The binder covered a largely β-sheet surface of a DUF3224 domain-containing protein from Eurotiales. Its first two strands paired with target strands, its first helix lay against a short target helix, and a loop ran across a patch of aromatic and aliphatic side chains.

Target sequence: MALDGLNASVTSSYQMIYLPAGPDFEKDGSAVFVFTDLVESEDFEGRKGSFMTQGTGKFDATTYRVEGTFEIVPRSGKGDLGELFKEGGNGSFSSDGSNPSQVNYRFVLP

Starting 68-residue minibinder: GEVRELPLRPEVIEINIPVPDRETAARLVARFKSGRPPLLLLLDPDADFELEAEFTDDNHLRIVIRKR

Modelled complex:
Amino acid sequence: MALDGLNASVTSSYQMIYLPAGPDFEKDGSAVFVFTDLVESEDFEGRKGSFMTQGTGKFDATTYRVEGTFEIVPRSGKGDLGELFKEGGNGSFSSDGSNPSQVNYRFVLP
Amino acid sequence: GEVRELPLRPEVIEINIPVPDRETAARLVARFKSGRPPLLLLLDPDADFELEAEFTDDNHLRIVIRKR
Repeated sequence: MALDGLNASVTSSYQMIYLPAGPDFEKDGSAVFVFTDLVESEDFEGRKGSFMTQGTGKFDATTYRVEGTFEIVPRSGKGDLGELFKEGGNGSFSSDGSNPSQVNYRFVLP
Repeated sequence: GEVRELPLRPEVIEINIPVPDRETAARLVARFKSGRPPLLLLLDPDADFELEAEFTDDNHLRIVIRKR
């Protein structure tokens, strides 16, 4: 489940603001952002297709961790995977406690 | 409904960052290359990535990170 749960290719686009603004951002290096993901898979728990997400988040330079929230956009996908999420959804993400370089999506199925 | 938890492993990441000038953009690119960017947590630690960066006329730094 955990390491095999996201058998997919993801294309992400971010708009990101480092803090503090301007030339002194290096004094903290925390950030806030908005993003979209396109998730595509040939075999996501036996399903083929795609869905899209959009969300917001933040990076905390003190703890070196990221967290945020997203929606699965209704009717944004294709194939069996798109049908699974056709009515959308909501979720969150955060740094993995055991591996802070790994981020896990957490969402509720309809 | 059922809660699911899935690791995220992007293959392509585009990042757009407003910056005041080219010097600030260059320092930020250096931070991304040093392994301390906020999005390092989204990369597969066992994969190789290429980083391309461009400072634009509208004072943004555009970074594209692609899995090899």

Structures and mutational effects alike were computed, not measured. Each mutant was built on, and compared with, the best design so far, called the working design.

## Mutant 1

E to H at position 2, P to R at 7 and R to M at 36 were predicted to leave stability about unchanged. H2 kept the backbone hydrogen bond to the target's L109, which needs no particular side chain. In the loops, R7 traded contact with target L3 for a hydrogen bond to target Q102, and M36 met target Y64 through a backbone bond. The starting design stayed.

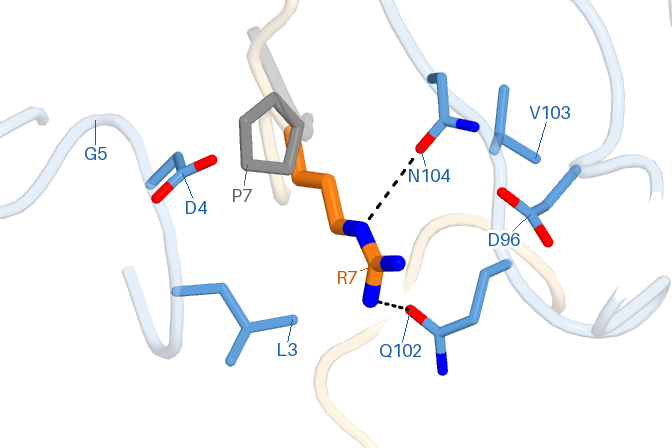
P to R at position 7 near target L3 and Q102, with the old side chain gray, the new one orange and target residues blue. These views use one predicted model apiece and draw its polar contacts as dashes; the description keeps to bonds found in a majority of the models.

## Mutant 2

E to I at position 2, L to M at 6 and L to M at 39 were computed to be roughly neutral, and were not kept. In its loop, M6 still touched the target's L6 and F107, exchanging F44 for Y105. M39 stayed against target Y14 and M16. Flexible, nonpolar methionine seemed an adequate substitute for leucine at both sites.

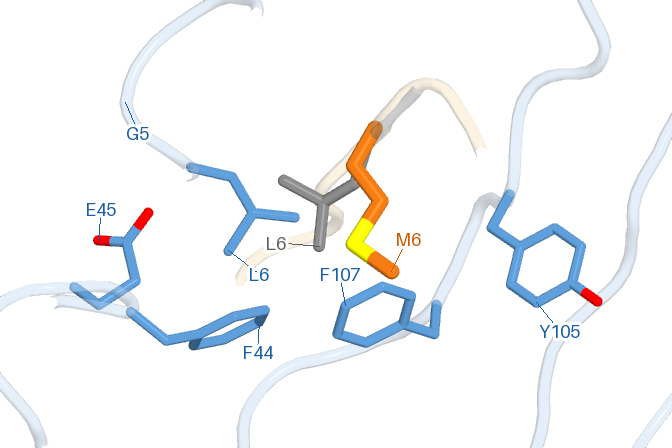
L to M at position 6, with target L6, F44, Y105 and F107.

## Mutant 3

L to I at position 6 with P to S at 20 made little predicted difference. I6 preserved leucine's contacts with the target's L6, F44 and F107, while S20 let go of target G22, suggesting that this loop contact was dispensable. Neither was retained.

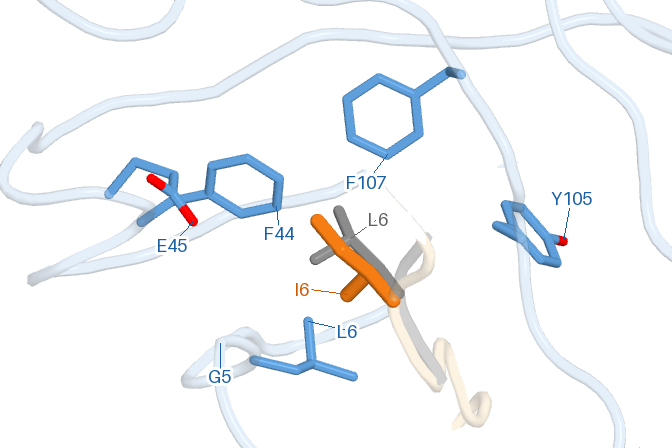
L to I at position 6, with target L6, F44 and F107.

## Mutant 4

P to F at position 38 and L to N at 42 were predicted to stabilize the complex. N42 stayed against the target's V103 and added a hydrogen bond to its backbone. F38, in the same loop, lost proline's contacts with target M16, Y18 and F59, while L40 reached target V66. The new bond may have helped, but the two mutations were not separated. This became the working design.

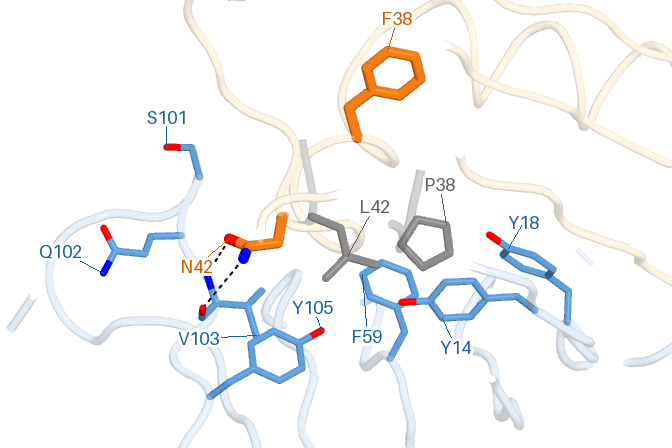
L to N at position 42 and P to F at 38, with target Y14, Y18, F59 and V103.

## Mutant 5

E to M at position 5 with P to L at 18 was computed to be strongly unfavorable. Uncharged M5 could not keep a salt bridge to the target's R106. L18, in the second strand, gained backbone bonds to target M16 and Y18, but nearby P20 and R27 lost contacts. Removing proline may have shifted the end of that strand. Both were dropped.

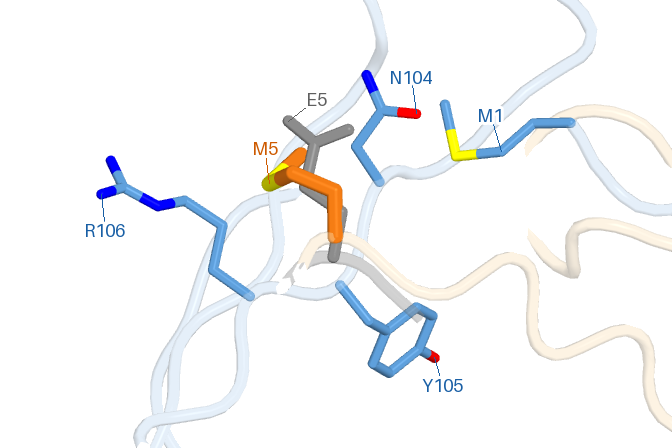
E to M at position 5, with target N104 and R106.

## Mutant 6

E to I at position 14 and F back to P at 38 were computed to be favorable, and both were carried forward. I14, a β-branched residue suited to strands, kept the backbone pairing and replaced a hydrogen bond to the target's S13 with nonpolar contact. P38 returned to target Y18, and P37 gained a backbone bond to target Y64. Proline plausibly reseated this loop.

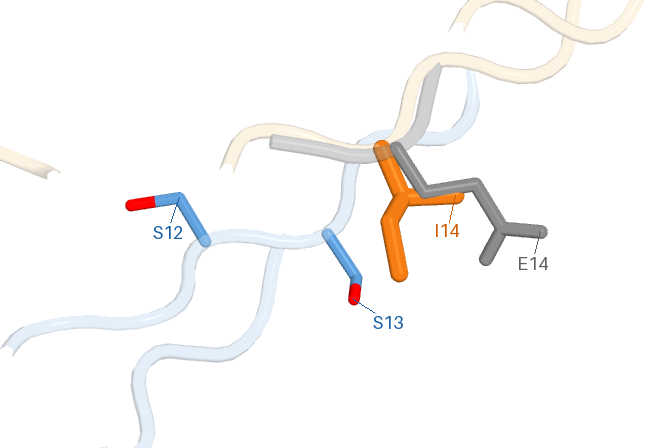
E to I at position 14, with target S12 and S13.

## Mutant 7

Predicted stability hardly moved with E to V at position 2 and I back to E at 14. V2 formed a backbone bond to the target's L109, and E14 recovered its hydrogen bond to target S13. Position 14 apparently accepted either chemistry, with the strand pairing intact in both. The working design was unchanged.

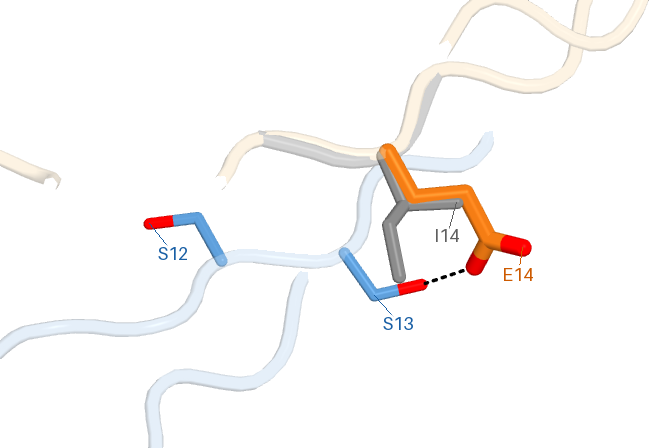
I to E at position 14, with target S12 and S13.

## Mutant 8

E to N at position 5, I to E at 14 and L to M at 28 were predicted to stabilize the complex, and all three were kept. In the helix, M28 reached the target's Y18 as well as F25 and E26; methionine's long, pliable side chain fits well against aromatic rings. N5 only grazed target R106, E14 again bonded to target S13, and E2 gained contact with target L109. M28 was a plausible contributor, though it was never tested alone.

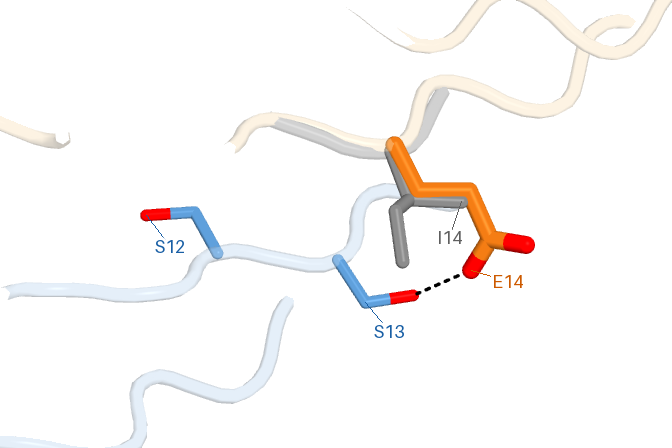
I to E at position 14, beside target S12 and S13.

## Mutant 9

E to V at position 2, E to D at 11 and P to A at 37 were predicted to destabilize the complex greatly, and were discarded. V2 kept its backbone bond to the target's L109 but lost the accompanying packing. The shorter D11, just before the second strand, added a hydrogen bond to the backbone of target V10. A37 gave up the bond to target Y64. These modest changes did not readily explain so large a drop.

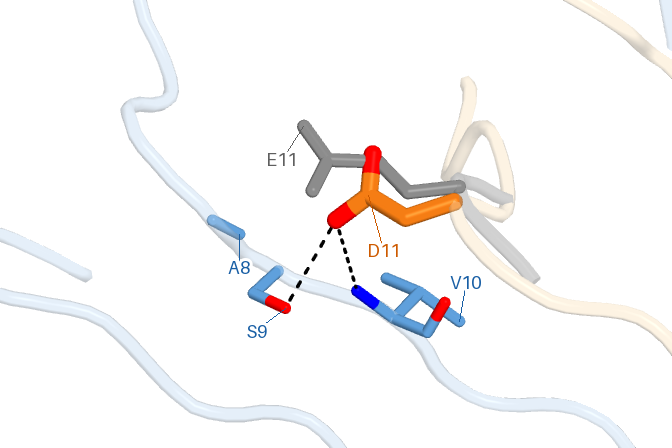
E to D at position 11, with target A8, S9 and V10.

## Mutant 10

E to V at position 2, L to V at 41 and N to L at 42 were computed to be highly unfavorable. V41 gained contact with the target's V66 and S101, and L42 traded its hydrogen bond to target V103 for contact with target Y14. However, V2 again lost packing against target L109, and L8, E11 and I17 each lost a contact. None was adopted.

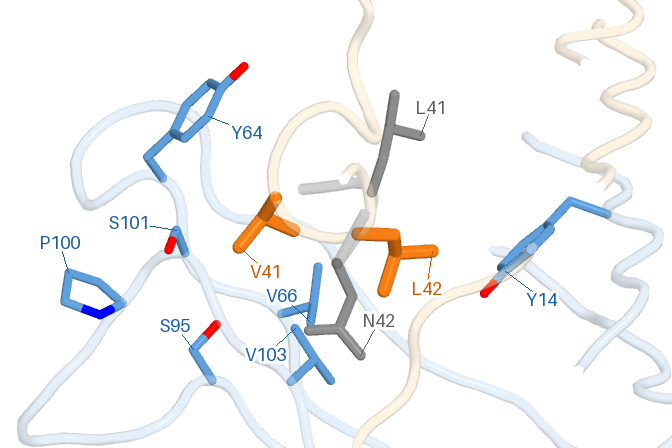
N to L at position 42 and L to V at 41, with target Y14, V66, S101 and V103.

## Mutant 11

Combining E to D at position 11, P to A at 37 and N to L at 42 was predicted to stabilize the complex, giving a new working design. L42 nestled among the target's Y14, F93 and V103, a nonpolar site well suited to leucine. D11 bonded to the backbone of target V10, A37 made only glancing contact, and L8 reached target F70.

All three mutations had appeared in the two preceding, unfavorable mutants, which shared valine at position 2. That cast suspicion on V2, but it had been tolerated in mutant 7, so context probably mattered.

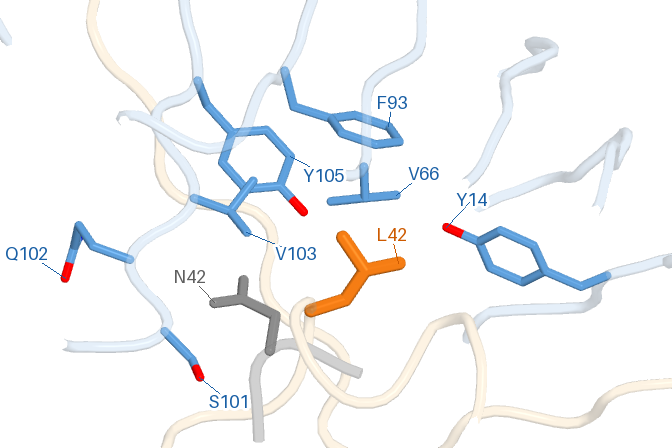
N to L at position 42, with target Y14, F93 and V103.

## Mutant 12

A large destabilization was predicted for L to F at position 6 with A to I at 37. F6 added contact with the target's L6, and I37 with target Y18, but G35 lost its backbone bond to target Y64 and P38 left target M16. The extra bulk may have displaced the loop around position 37. Neither was kept.

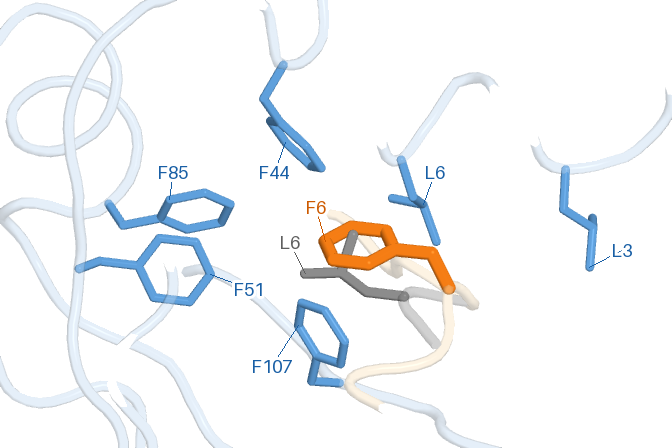
L to F at position 6, with target L6, F44 and F107.

## Mutant 13

D to L at position 11 and H to M at 60 were computed to be very unfavorable, and were rejected. L11 touched the target's S9, but its nonpolar side chain could not hydrogen-bond to the backbone of target V10. L8 also left target F70. Position 60, in the fourth strand, only brushed target Q15 either way, so any effect there was probably indirect.

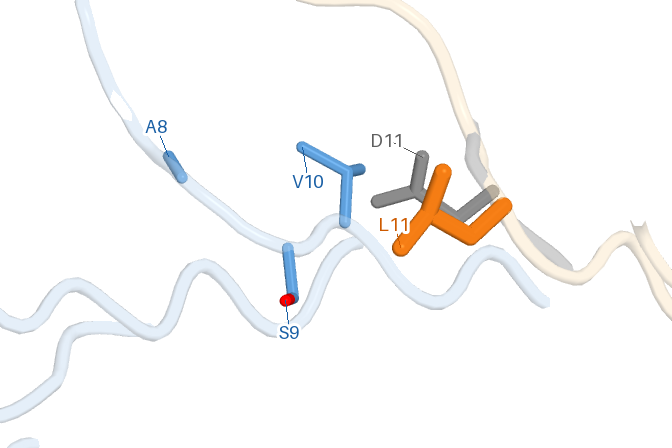
D to L at position 11, with target A8, S9 and V10.

## Mutant 14

V to N at position 12, I to L at 17 and P to K at 18, all in the second strand, were predicted to destabilize the complex severely. N12 and L17 kept their predecessors' contacts, K18 found no lasting partner, and I15 lost the target's Y14. Losing two strand-favoring residues, or again losing P18, may have loosened the strand. The working design stood.

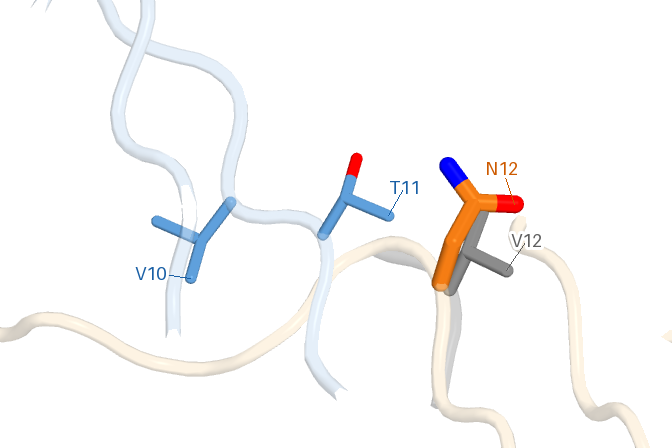
V to N at position 12, with target V10 and T11.

## Mutant 15

I to M at position 13 with L to P at 39 was computed to be unfavorable and was set aside. M13 kept the target's Y14 but lost S12. Leucine 39 had spanned target Y14, M16 and F33, whereas the compact proline reached only M16, probably leaving this hydrophobic patch underfilled.

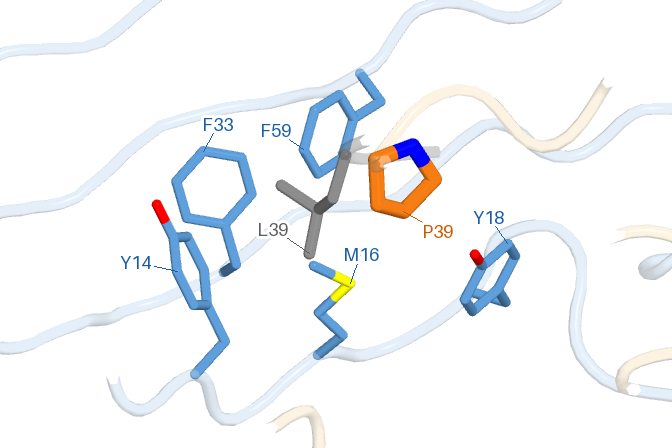
L to P at position 39, with target Y14, M16 and F33.

## Mutant 16

L to A at position 8 and D to Q at 11 were predicted to destabilize the complex sharply. A8 still touched the target's Y105 but was too short to reach F70. Q11, like leucine before it, lacked aspartate's extra bond to target V10. Either loss in this loop could have mattered, and neither mutation was kept.

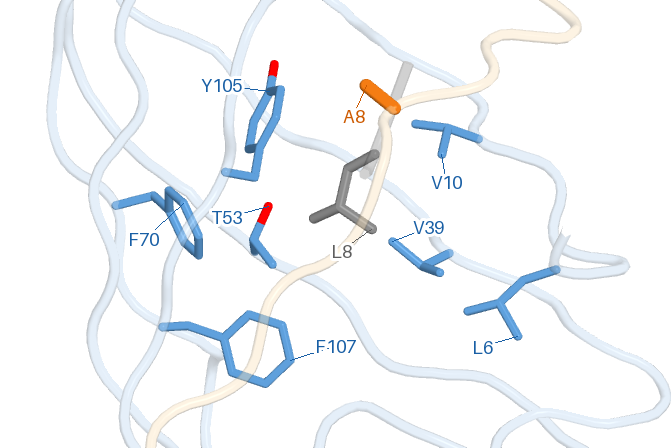
L to A at position 8, with target F70 and Y105.

## Mutant 17

L to I at position 6, F to N at 32 and R to K at 36 were computed to be strongly unfavorable, and went no further. I6 exchanged the target's F107 for its L6, and K36 gained a backbone bond to target Y64. Polar N32 lost the helix's contact with target M16. Since I6 had been tolerated earlier, removing the aromatic ring was the likelier cause.

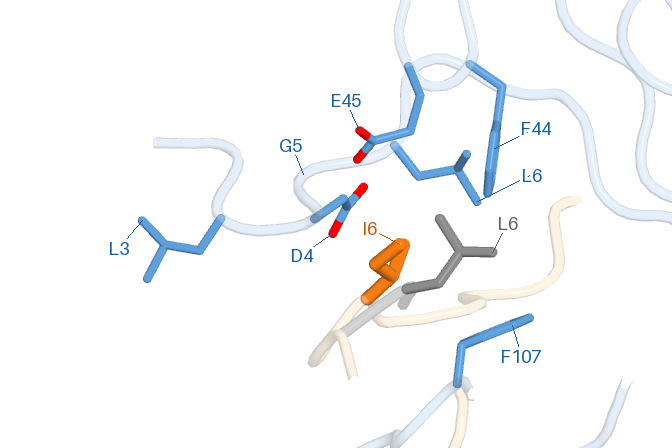
L to I at position 6, near target L6, F44 and F107.

## Mutant 18

P to V at position 7 with L to P at 39 was predicted to be greatly destabilizing. V7 picked up the target's Q102, but neighboring L8 lost target F70. P39 again gave up target Y14 and F33, reinforcing the case for a longer nonpolar side chain there. Both were discarded.

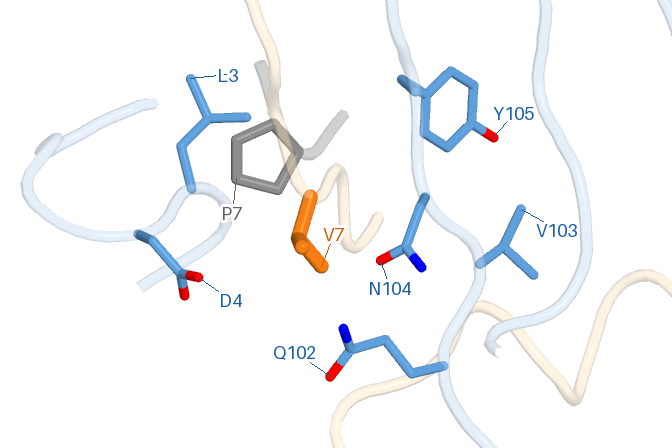
P to V at position 7, with target L3, Q102 and Y105.

## Mutant 19

E to N at position 14 and L to K at 41 were computed to be highly unfavorable and were not adopted. N14 kept the strand pairing but bonded to the backbone of the target's S12 instead of to S13. K41 held on to target Y64 and lost V66. A charge beside that nonpolar patch may have been costly, although asparagine's weak strand preference could also have contributed.

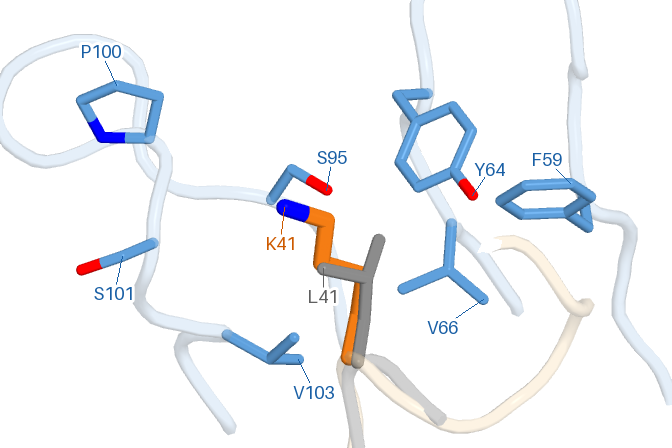
L to K at position 41, with target Y64 and V66.

## What the predictions favored

Mutant 11 was the best design overall: GEVRNLPLRPDVIEINIPVPDRETAARMVARFKSGRAPLLLLLDPDADFELEAEFTDDNHLRIVIRKR

It differed from the start by E to N at position 5, E to D at 11, L to M at 28 and P to A at 37. Its complex was predicted to be far more stable, with a confidently modelled interface.

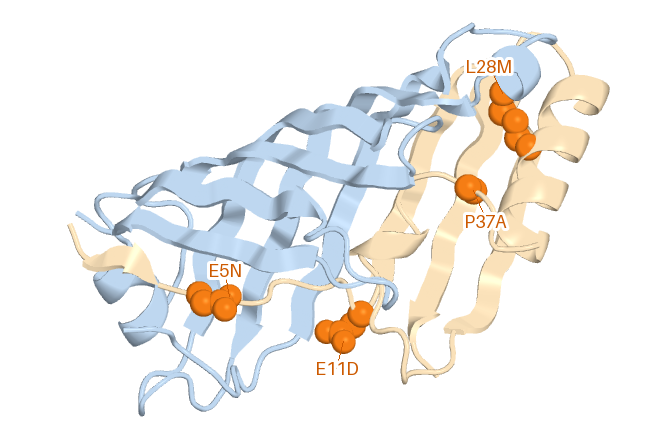
The final complex, with the target pale blue, the binder pale orange and side chains that differ from the start as orange spheres.

Because mutations came in groups, preferences at single positions remained inferences. The predictions favored backbone pairing of binder positions 2 and 4 with target L109 and F107, and of positions 11 to 16 with target V10 to M16. Around that frame, the best design placed nonpolar side chains on the target's hydrophobic patches: L6 at F44 and F107, L8 at F70 and Y105, M28 at Y18 and F25, F32 and P38 at M16, L39 at Y14 and F33, L41 at Y64 and V66, and L42 at F93 and V103. Its polar anchors were D11 on the backbone of target V10, and salt bridges from R4 to target E45 and from R27 and R31 to target E26.

The predictions argued against shortening the binder's L8 or L39, making positions 32 or 41 polar, adding bulk at 6 and 37 together, replacing P18, and losing the acidic side chain at 11. Extra contacts at a mutated site often came with losses elsewhere, so the favored binder filled these patches while keeping its strands and loops seated.